# Mutations in a nanobody designed against a YbjN domain-containing protein

Target, a YbjN domain-containing protein: MSTRPRRRALDRGRADRDAPVQRTAPLSRSRVQTYLVSRGYAIGMDDDGDLTGTWDGDRFWFVLTGDEDEVLQVRGRWHRTLPSARRSATLLAVNDWNRERIWPKVYLREEDDRLALYTEVSVDLEHGVTDDQLAQLVACGLGTGVQFFAALAGLVPEEDSAGGGHPEQHRP

Starting nanobody (numbered sequentially, not by an antibody scheme): QLQLVESGGGLVQAGGSLRLSCTASGSTLVAGWFRQGPGKEREFVAVIIIPLGRTYYVDSVKGRFTISRDNAKNTLYLQMNSLKSEDTAVYYCAATSPENLPGNYWGKGTRVTVSS

Backbone model:
């Protein structure tokens, strides 16, 4: 039976070799894009010039913000929406979720008489960051958002939400 | 899967000190402490963003608690000074991992009781 995944034995030896010393450098869109492309992700750019892609049907943005573009923000939007009648209950749930996790932070927006749920990880990189550190921050910002939406899908009955066919790209 | 093991909880008199430890089985990116007091919801206490060395604290512990990390031992610490009865809680270590399955991971907690 050949159903087991193959191992990448040779490339797992990173811990056995000293990595070259990396220097910190300012955050830049090109550095974020280089990482995302290196993972083979299909990445586009939205109308505001922010890098964006879709994971498991959910939209994510990689935004540089702050007065000098020094803040990395990884933002996600769940592809399903909730009825506006659920606003108060949803706000209470969001508050509970934010109190009990490091990342991501969750918030809701009212969009077209529905509630959209967003995740956000924001990190101030005013003193720069190495390539490896940037990769870890981007990967974790994305991964915690993906993990949250997967868990959320299991907690919210489909009759209490709606999914459009293809998730729309939304601007903050 | 990241494993987090807390230790160092116990009974201490008000005004005393205690040091909590949390050992991680793998790499962490953001790590911190939460606590849940009797009849209360779990609340944030302190966090460190490991690559940056940046720390944040809930207001009620500022100046009394210090979060720190020993990278060689992959261990997170919470030094708790000037303890008050309202600090009585189960303290949980929490972390995100940049590897394998990124996400939030939690320890089982360690109990701290501050007697007046």
């Amino acid at each position: 039976m050949s159903t087991r995944p193959r191992r990448r034995a040779l490339d797992r030896g990173r811990a056995d070799r000293d990595a070259p010393v990396q220097r910190t450098a300012p955050l830049s869109r090109s550095r974020v894009q280089t990482y995302l492309v290196s993972r083979g992700y299909a990445i586009g750019m939205d109308d505001d010039g922010d890098l964006t892609g879709t994971w498991d049907g959910d939209r994510f943005w990689f935004v540089l913000t702050g007065d000098e573009d020094e803040v990395l923000q990884v933002r996600g939007r769940w592809h399903r929406t909730l009825p506006s009648a659920r606003r108060s209950a949803t706000l209470l749930a969001v508050n509970d979720w934010n109190r009990e996790r490091i990342w991501p932070k969750v918030y809701l927006r009212e969009e077209d008489d529905r509630l959209a749920l967003y995740t956000e990880v924001s990190v101030d990189l005013e003193h720069g960051v190495t390539d490896d550190q940037l990769a870890q921050l981007v990967a974790c910002g994305l991964g915690t958002g993906v993990q949250f939406f997967a868990a959320l899908a299991g907690l919210v009955p489909e009759e209490d939400s709606a999914g459009g066919g293809h998730p729309e790209q939304h601007r903050p | 899967q990241l494993q987090l093991v807390e230790s160092g909880g116990g009974l201490v008199q008000a005004g005393g000190s205690l040091r909590l430890s949390c050992t991680a089985s793998g790499s962490t990116l953001v790590a911190g402490w939460f606590r849940q007091g009797p009849g209360k919801e779990r609340e944030f206490v302190a966090v460190i963003i490991i690559p940056l060395g940046r720390t944040y604290y809930v207001d009620s512990v500022k100046g009394r608690f210090t979060i720190s990390r020993d990278n060689a031992k992959n261990t997170l610490y919470l030094q708790m000074n000037s303890l008050k009865s309202e600090d009585t809680a189960v303290y949980y270590c929490a972390a995100t991992s940049p590897e394998n399955l990124p996400g939030n991971y939690w320890g089982k907690g360690t109990r701290v009781t501050v007697s007046s």

Structures and outcomes are computed rather than measured, with each mutation's effect inferred from how a model rates the predicted interface.

1. The first round tests p.Arg54Ile, exchanging a positive charge for a branched hydrocarbon. The starting design, which is the current lead, has no reliable placement on the target, so its contacts are unknown. Predicted affinity decreases, and the variant's placement is also uncertain.

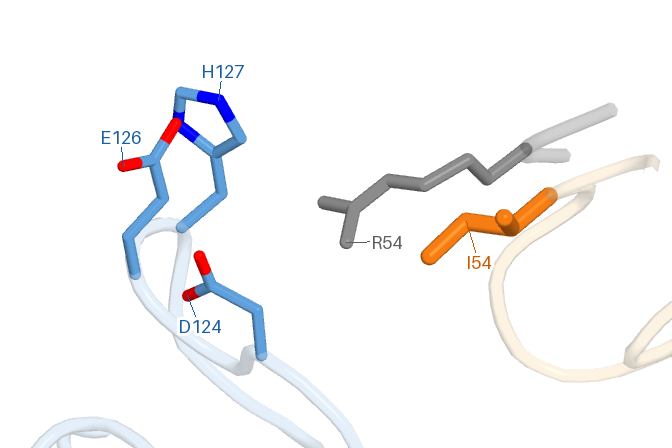
The p.Arg54Ile site, with the old side chain in gray, the new one in orange, and target Asp124, Glu126 and His127 in blue. In every panel, a dashed line is a polar contact in that particular model; the text follows the consensus of the predictions, so the two can differ.

2. The mutation p.Gly103Ser gives a flexible binder position a small hydroxyl side chain. Predicted affinity is lower than for the current lead, with no dependable complex to show why.

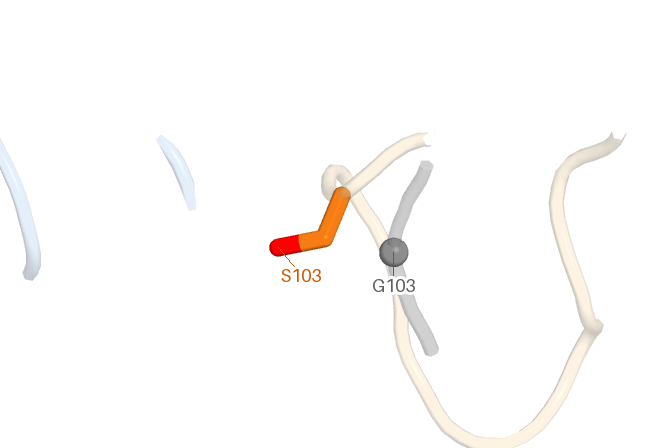
The p.Gly103Ser site, with the old binder overlaid on the new pose and no target residue near enough to draw.

3. The combination p.Val30Tyr/p.Leu52Asn/p.Pro98Tyr introduces two aromatic rings and an amide. By the model, this variant is less likely to bind, and its position on the target is unresolved.

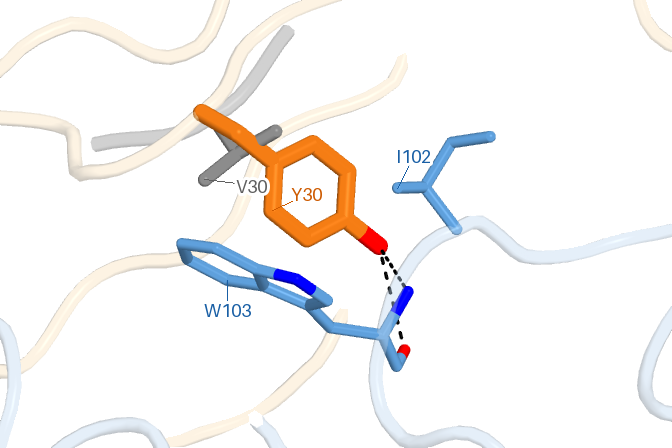
The p.Val30Tyr site with target Ile102 and Trp103.

4. Three aromatic side chains enter with p.Leu29Phe/p.Gly103Tyr/p.Asn104Tyr. Predicted affinity decreases, and the added rings yield no well-defined interface.

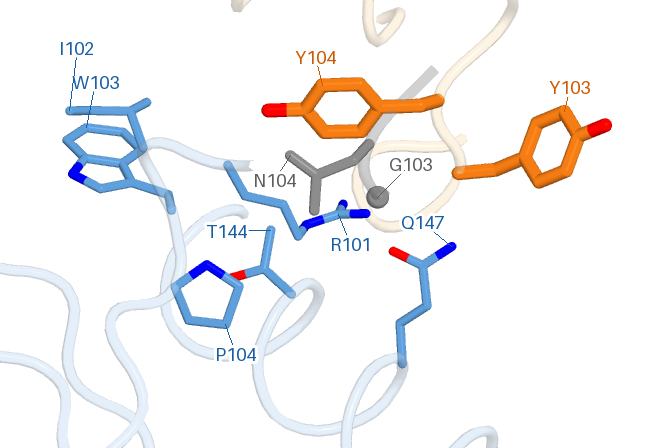
The p.Gly103Tyr/p.Asn104Tyr sites with target Arg101, Ile102, Trp103, Thr144 and Gln147.

5. In p.Pro51Thr/p.Arg54Pro/p.Gly103Ser, the binder loses one proline, gains another and gives up a glycine, all of which alter backbone freedom. The result is lower predicted affinity, without trustworthy contacts to interpret.

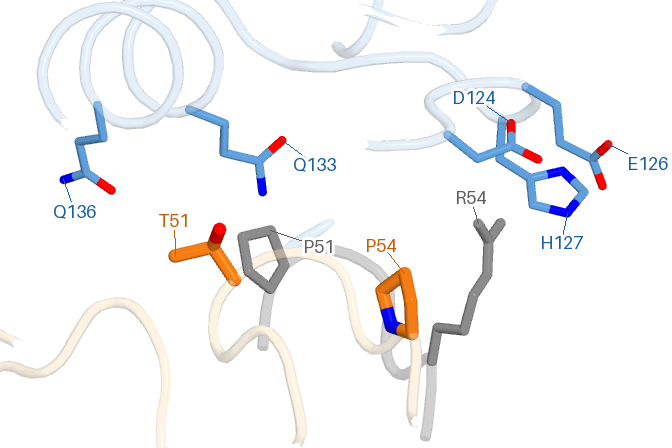
The p.Pro51Thr/p.Arg54Pro sites with target Asp124, Glu126, Gln133 and Gln136.

6. This round changes three nearby binder residues through p.Pro51Thr/p.Leu52Tyr/p.Arg54His. The model rates binding as less likely and does not settle on an orientation.

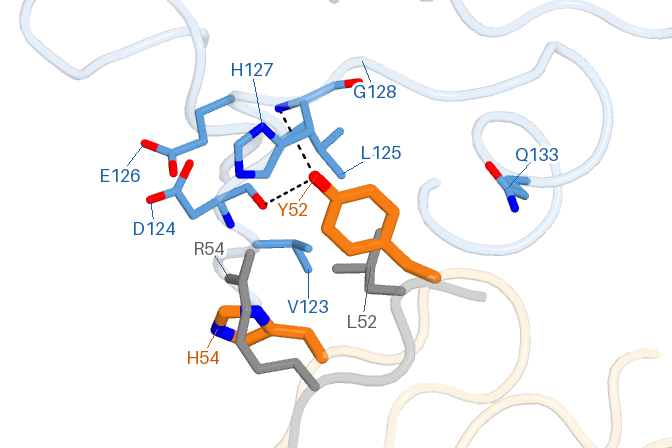
The p.Leu52Tyr/p.Arg54His sites with target Val123 through Gly128 and Gln133.

7. With p.Arg54Ile/p.Pro102Arg/p.Asn104Gln, a positive charge moves between binder loops and an amide side chain lengthens. Predicted affinity is lower, and the complex is too uncertain to suggest a cause.

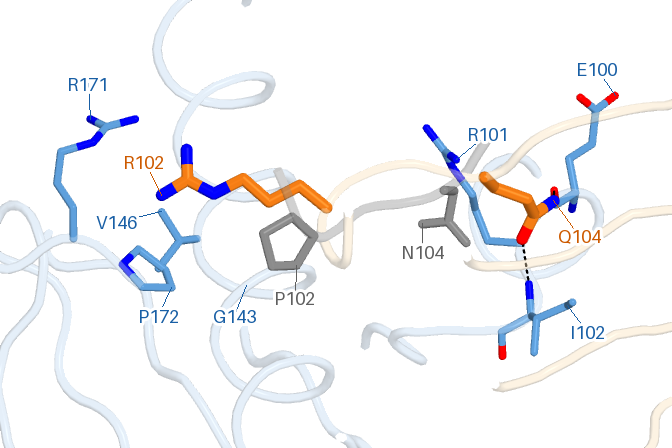
The p.Pro102Arg/p.Asn104Gln sites with target Glu100, Arg101, Ile102, Gly143 and Val146.

8. The single mutation p.Arg54Asn replaces the long, charged side chain with a short, neutral one. Predicted affinity decreases, again with no reliable structural explanation.

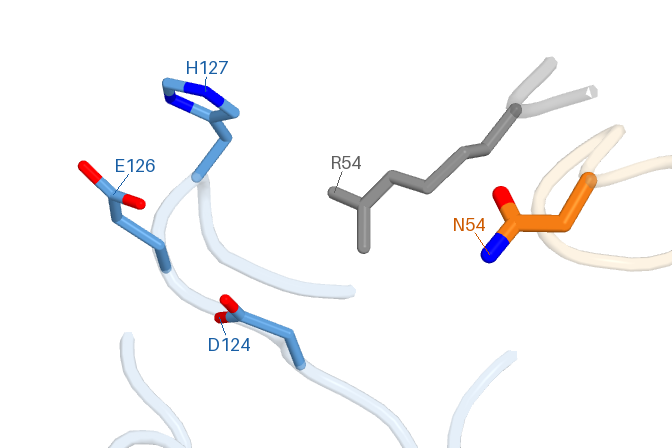
The p.Arg54Asn site with target Asp124, Glu126 and His127.

9. The set p.Leu29Phe/p.Ala95Gly/p.Pro98Ala adds a ring and relaxes two backbone constraints. The variant is less likely to bind, by the model, and its docking remains unsettled.

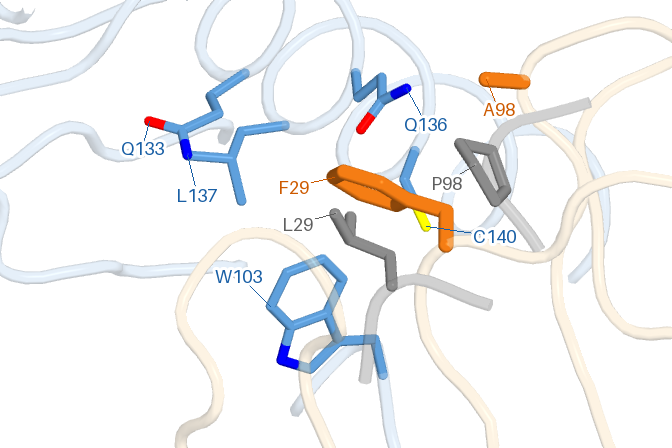
The p.Leu29Phe/p.Pro98Ala sites with target Trp103, Gln136, Leu137 and Cys140.

10. The mutations p.Thr96Ile/p.Asn100Asp/p.Asn104Gln alter three polar residues of the starting design, whose contacts are unknown. Predicted affinity increases greatly, and this variant becomes the current lead, now with a defined interface. Binder Ile96 rests against target Ile102 and Trp103. Binder Gln104 hydrogen-bonds to the backbone of target Glu100 and Ile102 and lies against target Arg101, while binder Asp100 makes no consistent contact. Isoleucine plausibly suits the hydrophobic patch, and glutamine may reach backbone groups that asparagine cannot. No mutation is isolated, however, and p.Asn104Gln was also in the unfavorable combination of round 7.

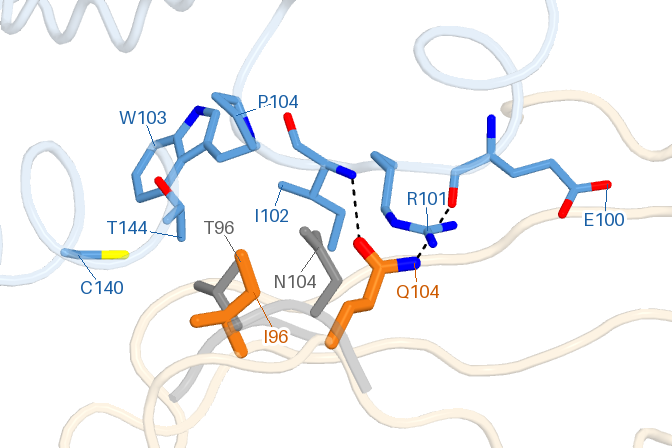
The p.Thr96Ile/p.Asn104Gln sites with target Glu100, Arg101, Ile102, Trp103 and Cys140.

11. The mutation p.Leu29Val shortens a side chain that touches target helix residues Gln136, Leu137 and Cys140. Predicted affinity is higher, making this the current lead. Binder Val29 keeps the contacts with target Gln136 and Cys140 only. Hydrogen bonds appear between binder Arg54 and the target Asp124 backbone, and between the binder Gln104 backbone and target Gln147. Meanwhile, binder Arg42 loses its salt bridge to target Glu100, and binder Ile49 leaves target Trp103. The smaller side chain may let the nanobody settle differently, with the new bonds outweighing the losses.

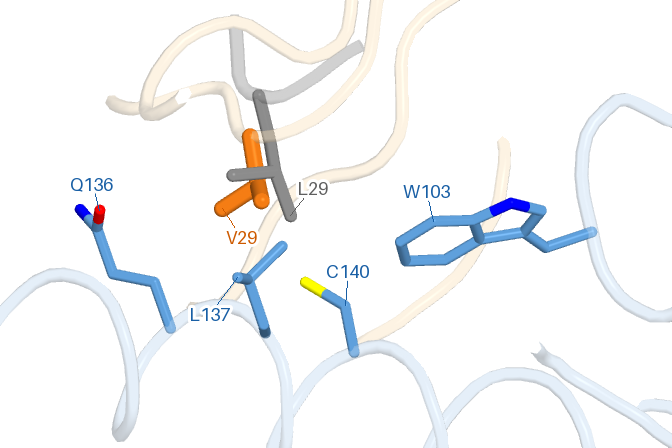
The p.Leu29Val site with target Trp103, Gln136, Leu137 and Cys140.

12. This round applies p.Arg54Ile to the current lead, where the arginine lies against target Asp124 and hydrogen-bonds to its backbone. Predicted affinity decreases. Isoleucine only grazes that aspartate, and its side chain cannot donate a hydrogen bond, which probably makes it a poor partner for this acidic site.

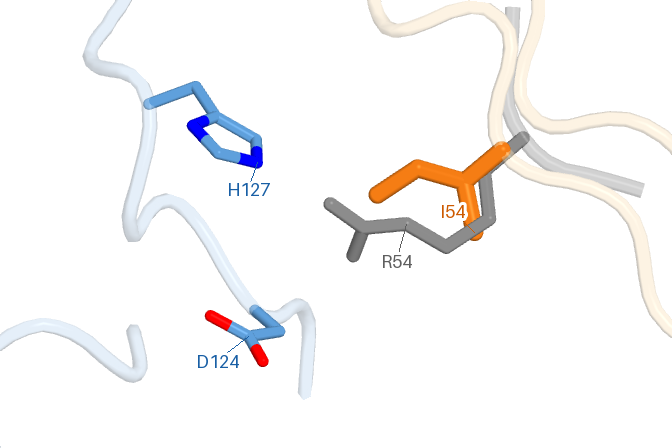
The p.Arg54Ile site with target Asp124 and His127.

13. In p.Pro51Gln, the residue replaced sits against target Gln133 and forms a backbone hydrogen bond to it. By the model, binding becomes less likely. The glutamine still touches and hydrogen-bonds to target Gln133, but the bond between the binder Gln104 backbone and target Gln147 disappears. Proline's rigidity may help position the binder in a way that a flexible side chain does not.

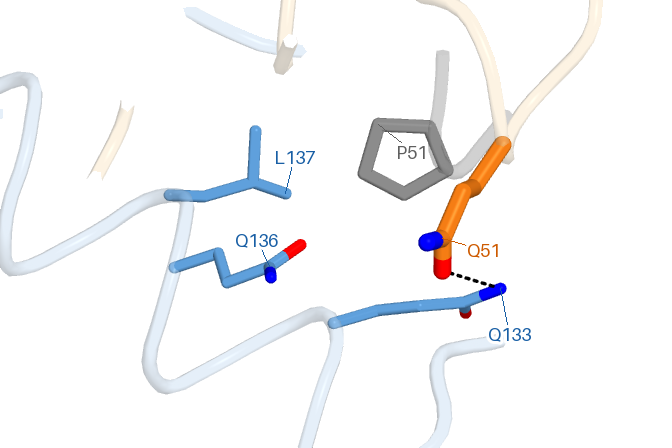
The p.Pro51Gln site with target Gln133, Gln136 and Leu137.

14. The next combination is p.Val29Leu/p.Leu52Ser/p.Gly103Ala. Beforehand, binder Val29 contacts target Gln136 and Cys140, binder Leu52 meets target Leu125, and binder Gly103 brushes target Thr144 and Gln147. Predicted affinity increases, and all three mutations pass into the current lead. Binder Leu29 regains target Leu137, binder Ser52 only skims target Val123 through Leu125, and binder Ala103 has no persistent partner. The salt bridge from binder Arg42 to target Glu100 returns, and binder Ile49 meets target Trp103 and Val123. Binder Pro51 and Arg54 lose their hydrogen bonds to target Gln133 and the Asp124 backbone, and binder Ile96 leaves target Ile102. Since valine outperformed leucine in round 11, the gain may come from the serine, the alanine or the combination.

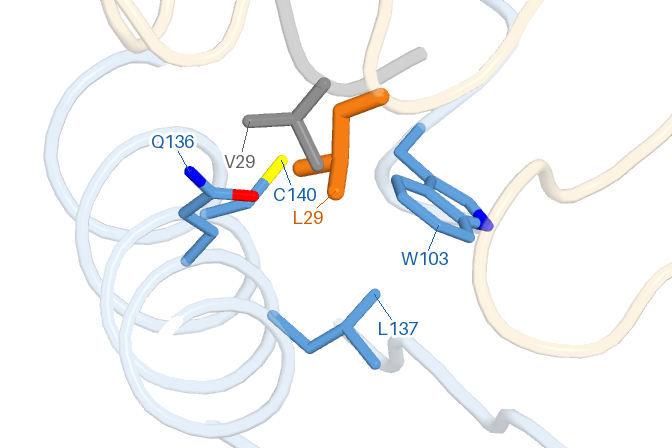
The p.Val29Leu site with target Trp103, Gln136, Leu137 and Cys140.

15. The set p.Leu29Arg/p.Val30Ile/p.Pro102Leu changes three nonpolar residues. Binder Leu29 touches target Gln136, Leu137 and Cys140, binder Val30 touches target Ile102 and Trp103, and binder Pro102 lies along target Gly143, Thr144 and Gln147. Predicted affinity is far lower, and the model can no longer place the nanobody reliably. A charge on a partly hydrophobic surface or extra bulk at close contacts could be responsible, but these effects cannot be separated.

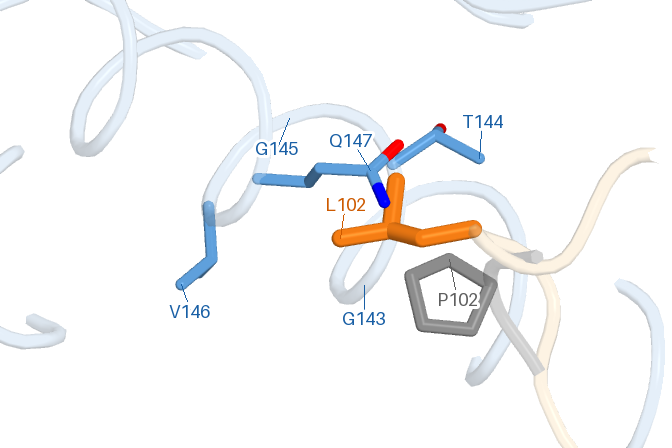
The p.Pro102Leu site, with the variant overlaid on the earlier pose, beside target Gly143 through Gln147.

16. The following round tests p.Val47Ile/p.Arg54His/p.Ala94Met. Binder Val47 and Ala94 make only glancing contact with target Ile102, while binder Arg54 forms a salt bridge with target Asp124. The variant is much less likely to bind, by the model. Binder Ile47 now rests on target Ile102, binder Met94 finds no stable partner, and binder His54 touches target Asp124 without the bridge. Binder Arg42 also loses its bridge, binder Ile49 leaves target Val123, and binder Gln104 trades a hydrogen bond to the target Glu100 backbone for one to that of Trp103. Lost charge pairing is a plausible cause, though no single mutation can be blamed.

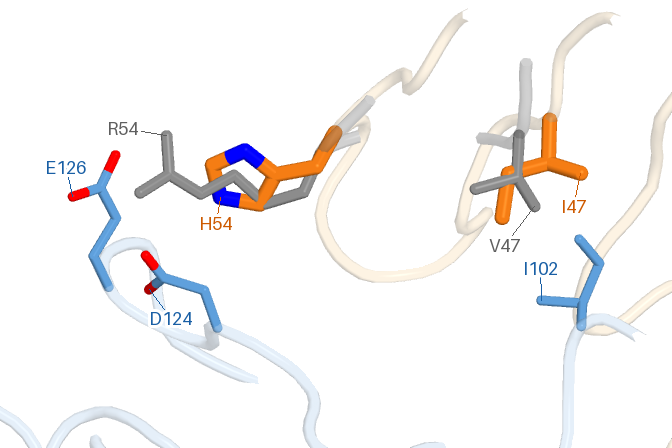
The p.Val47Ile/p.Arg54His sites with target Ile102, Asp124 and Glu126.

17. In p.Val30Gly/p.Tyr56Phe/p.Pro98Leu, the outgoing valine contacts target Ile102 and Trp103, the tyrosine has no regular contact, and the proline meets target Gln136. Predicted affinity decreases sharply. Binder Gly30 scarcely reaches target Ile102, whereas binder Phe56 and Leu98 match their predecessors' contacts. Binder Ile96 regains target Ile102, but binder Leu29, Glu41 and Ile49 lose packing against target Leu137, Arg99 and Val123, respectively. A gap left by the valine is a likely contributor, although that mutation is not tested alone.

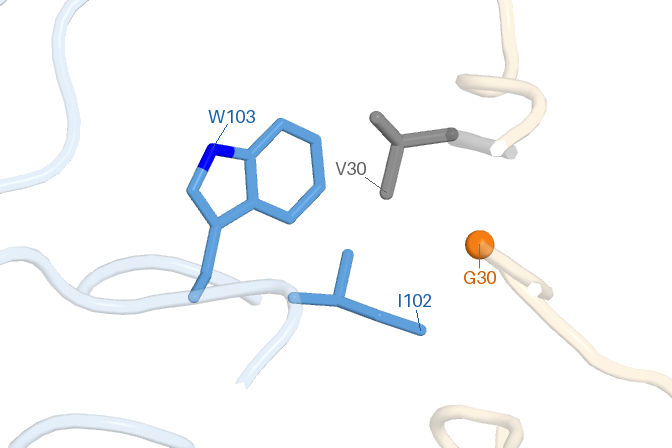
The p.Val30Gly site with target Ile102 and Trp103.

18. The mutation p.Val30Trp puts a large aromatic side chain where valine meets target Ile102 and Trp103. Predicted affinity is much lower. Tryptophan touches both residues, and binder Phe44 gains contact with target Ile102. However, binder Leu29 leaves target Leu137, binder Ile96 leaves target Cys140, and binder Gln104 loses its hydrogen bond to the target Ile102 backbone. The bulky ring probably displaces neighboring parts of the interface.

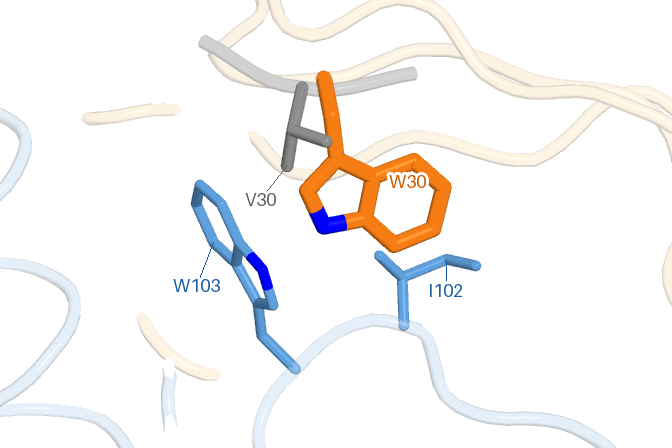
The p.Val30Trp site with target Ile102 and Trp103.

The best design overall is the lead from round 14, with far higher predicted affinity than the start and a confidently modelled interface. It carries p.Leu52Ser/p.Thr96Ile/p.Asn100Asp/p.Gly103Ala/p.Asn104Gln.

Final nanobody: QLQLVESGGGLVQAGGSLRLSCTASGSTLVAGWFRQGPGKEREFVAVIIIPSGRTYYVDSVKGRFTISRDNAKNTLYLQMNSLKSEDTAVYYCAAISPEDLPAQYWGKGTRVTVSS

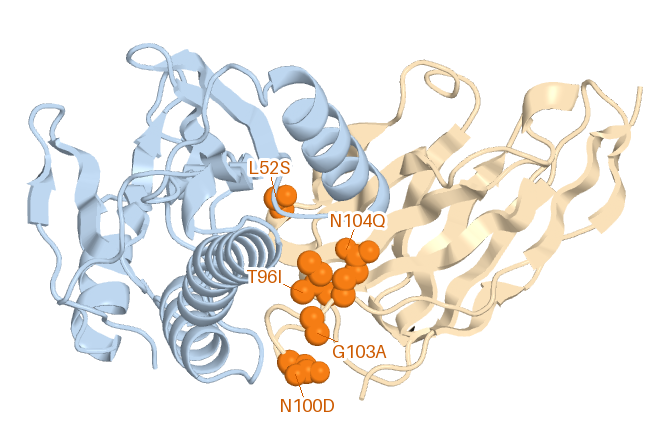
The whole final complex, with the target in pale blue, the binder in pale orange and side chains that differ from the start as orange spheres.

The predictions favor a binder that covers target Ile102, Trp103 and the nearby helix with moderately sized nonpolar side chains. Binder Val30 and Ile96 meet this target loop, supported by binder Phe34 and Ile49. Binder Leu29, Pro51, Pro98, Leu101 and Pro102 line the helix from target Gln133 to Gln147, and valine also suits position 29. The favored polar partners are binder Gln104 for the target loop's backbone, and binder Arg54, Arg42 and Glu41 for target Asp124, Glu100 and Arg99, respectively. Binder positions 34, 41, 42, 49 and 101 are never mutated, so their roles rest on modelled contacts alone.

The predictions disfavor tryptophan at binder position 30, glutamine in place of Pro51 and isoleucine in place of Arg54. Less certainly, because the evidence comes from combined mutations, they also argue against glycine at 30, arginine at 29, histidine at 54 and leucine at 102.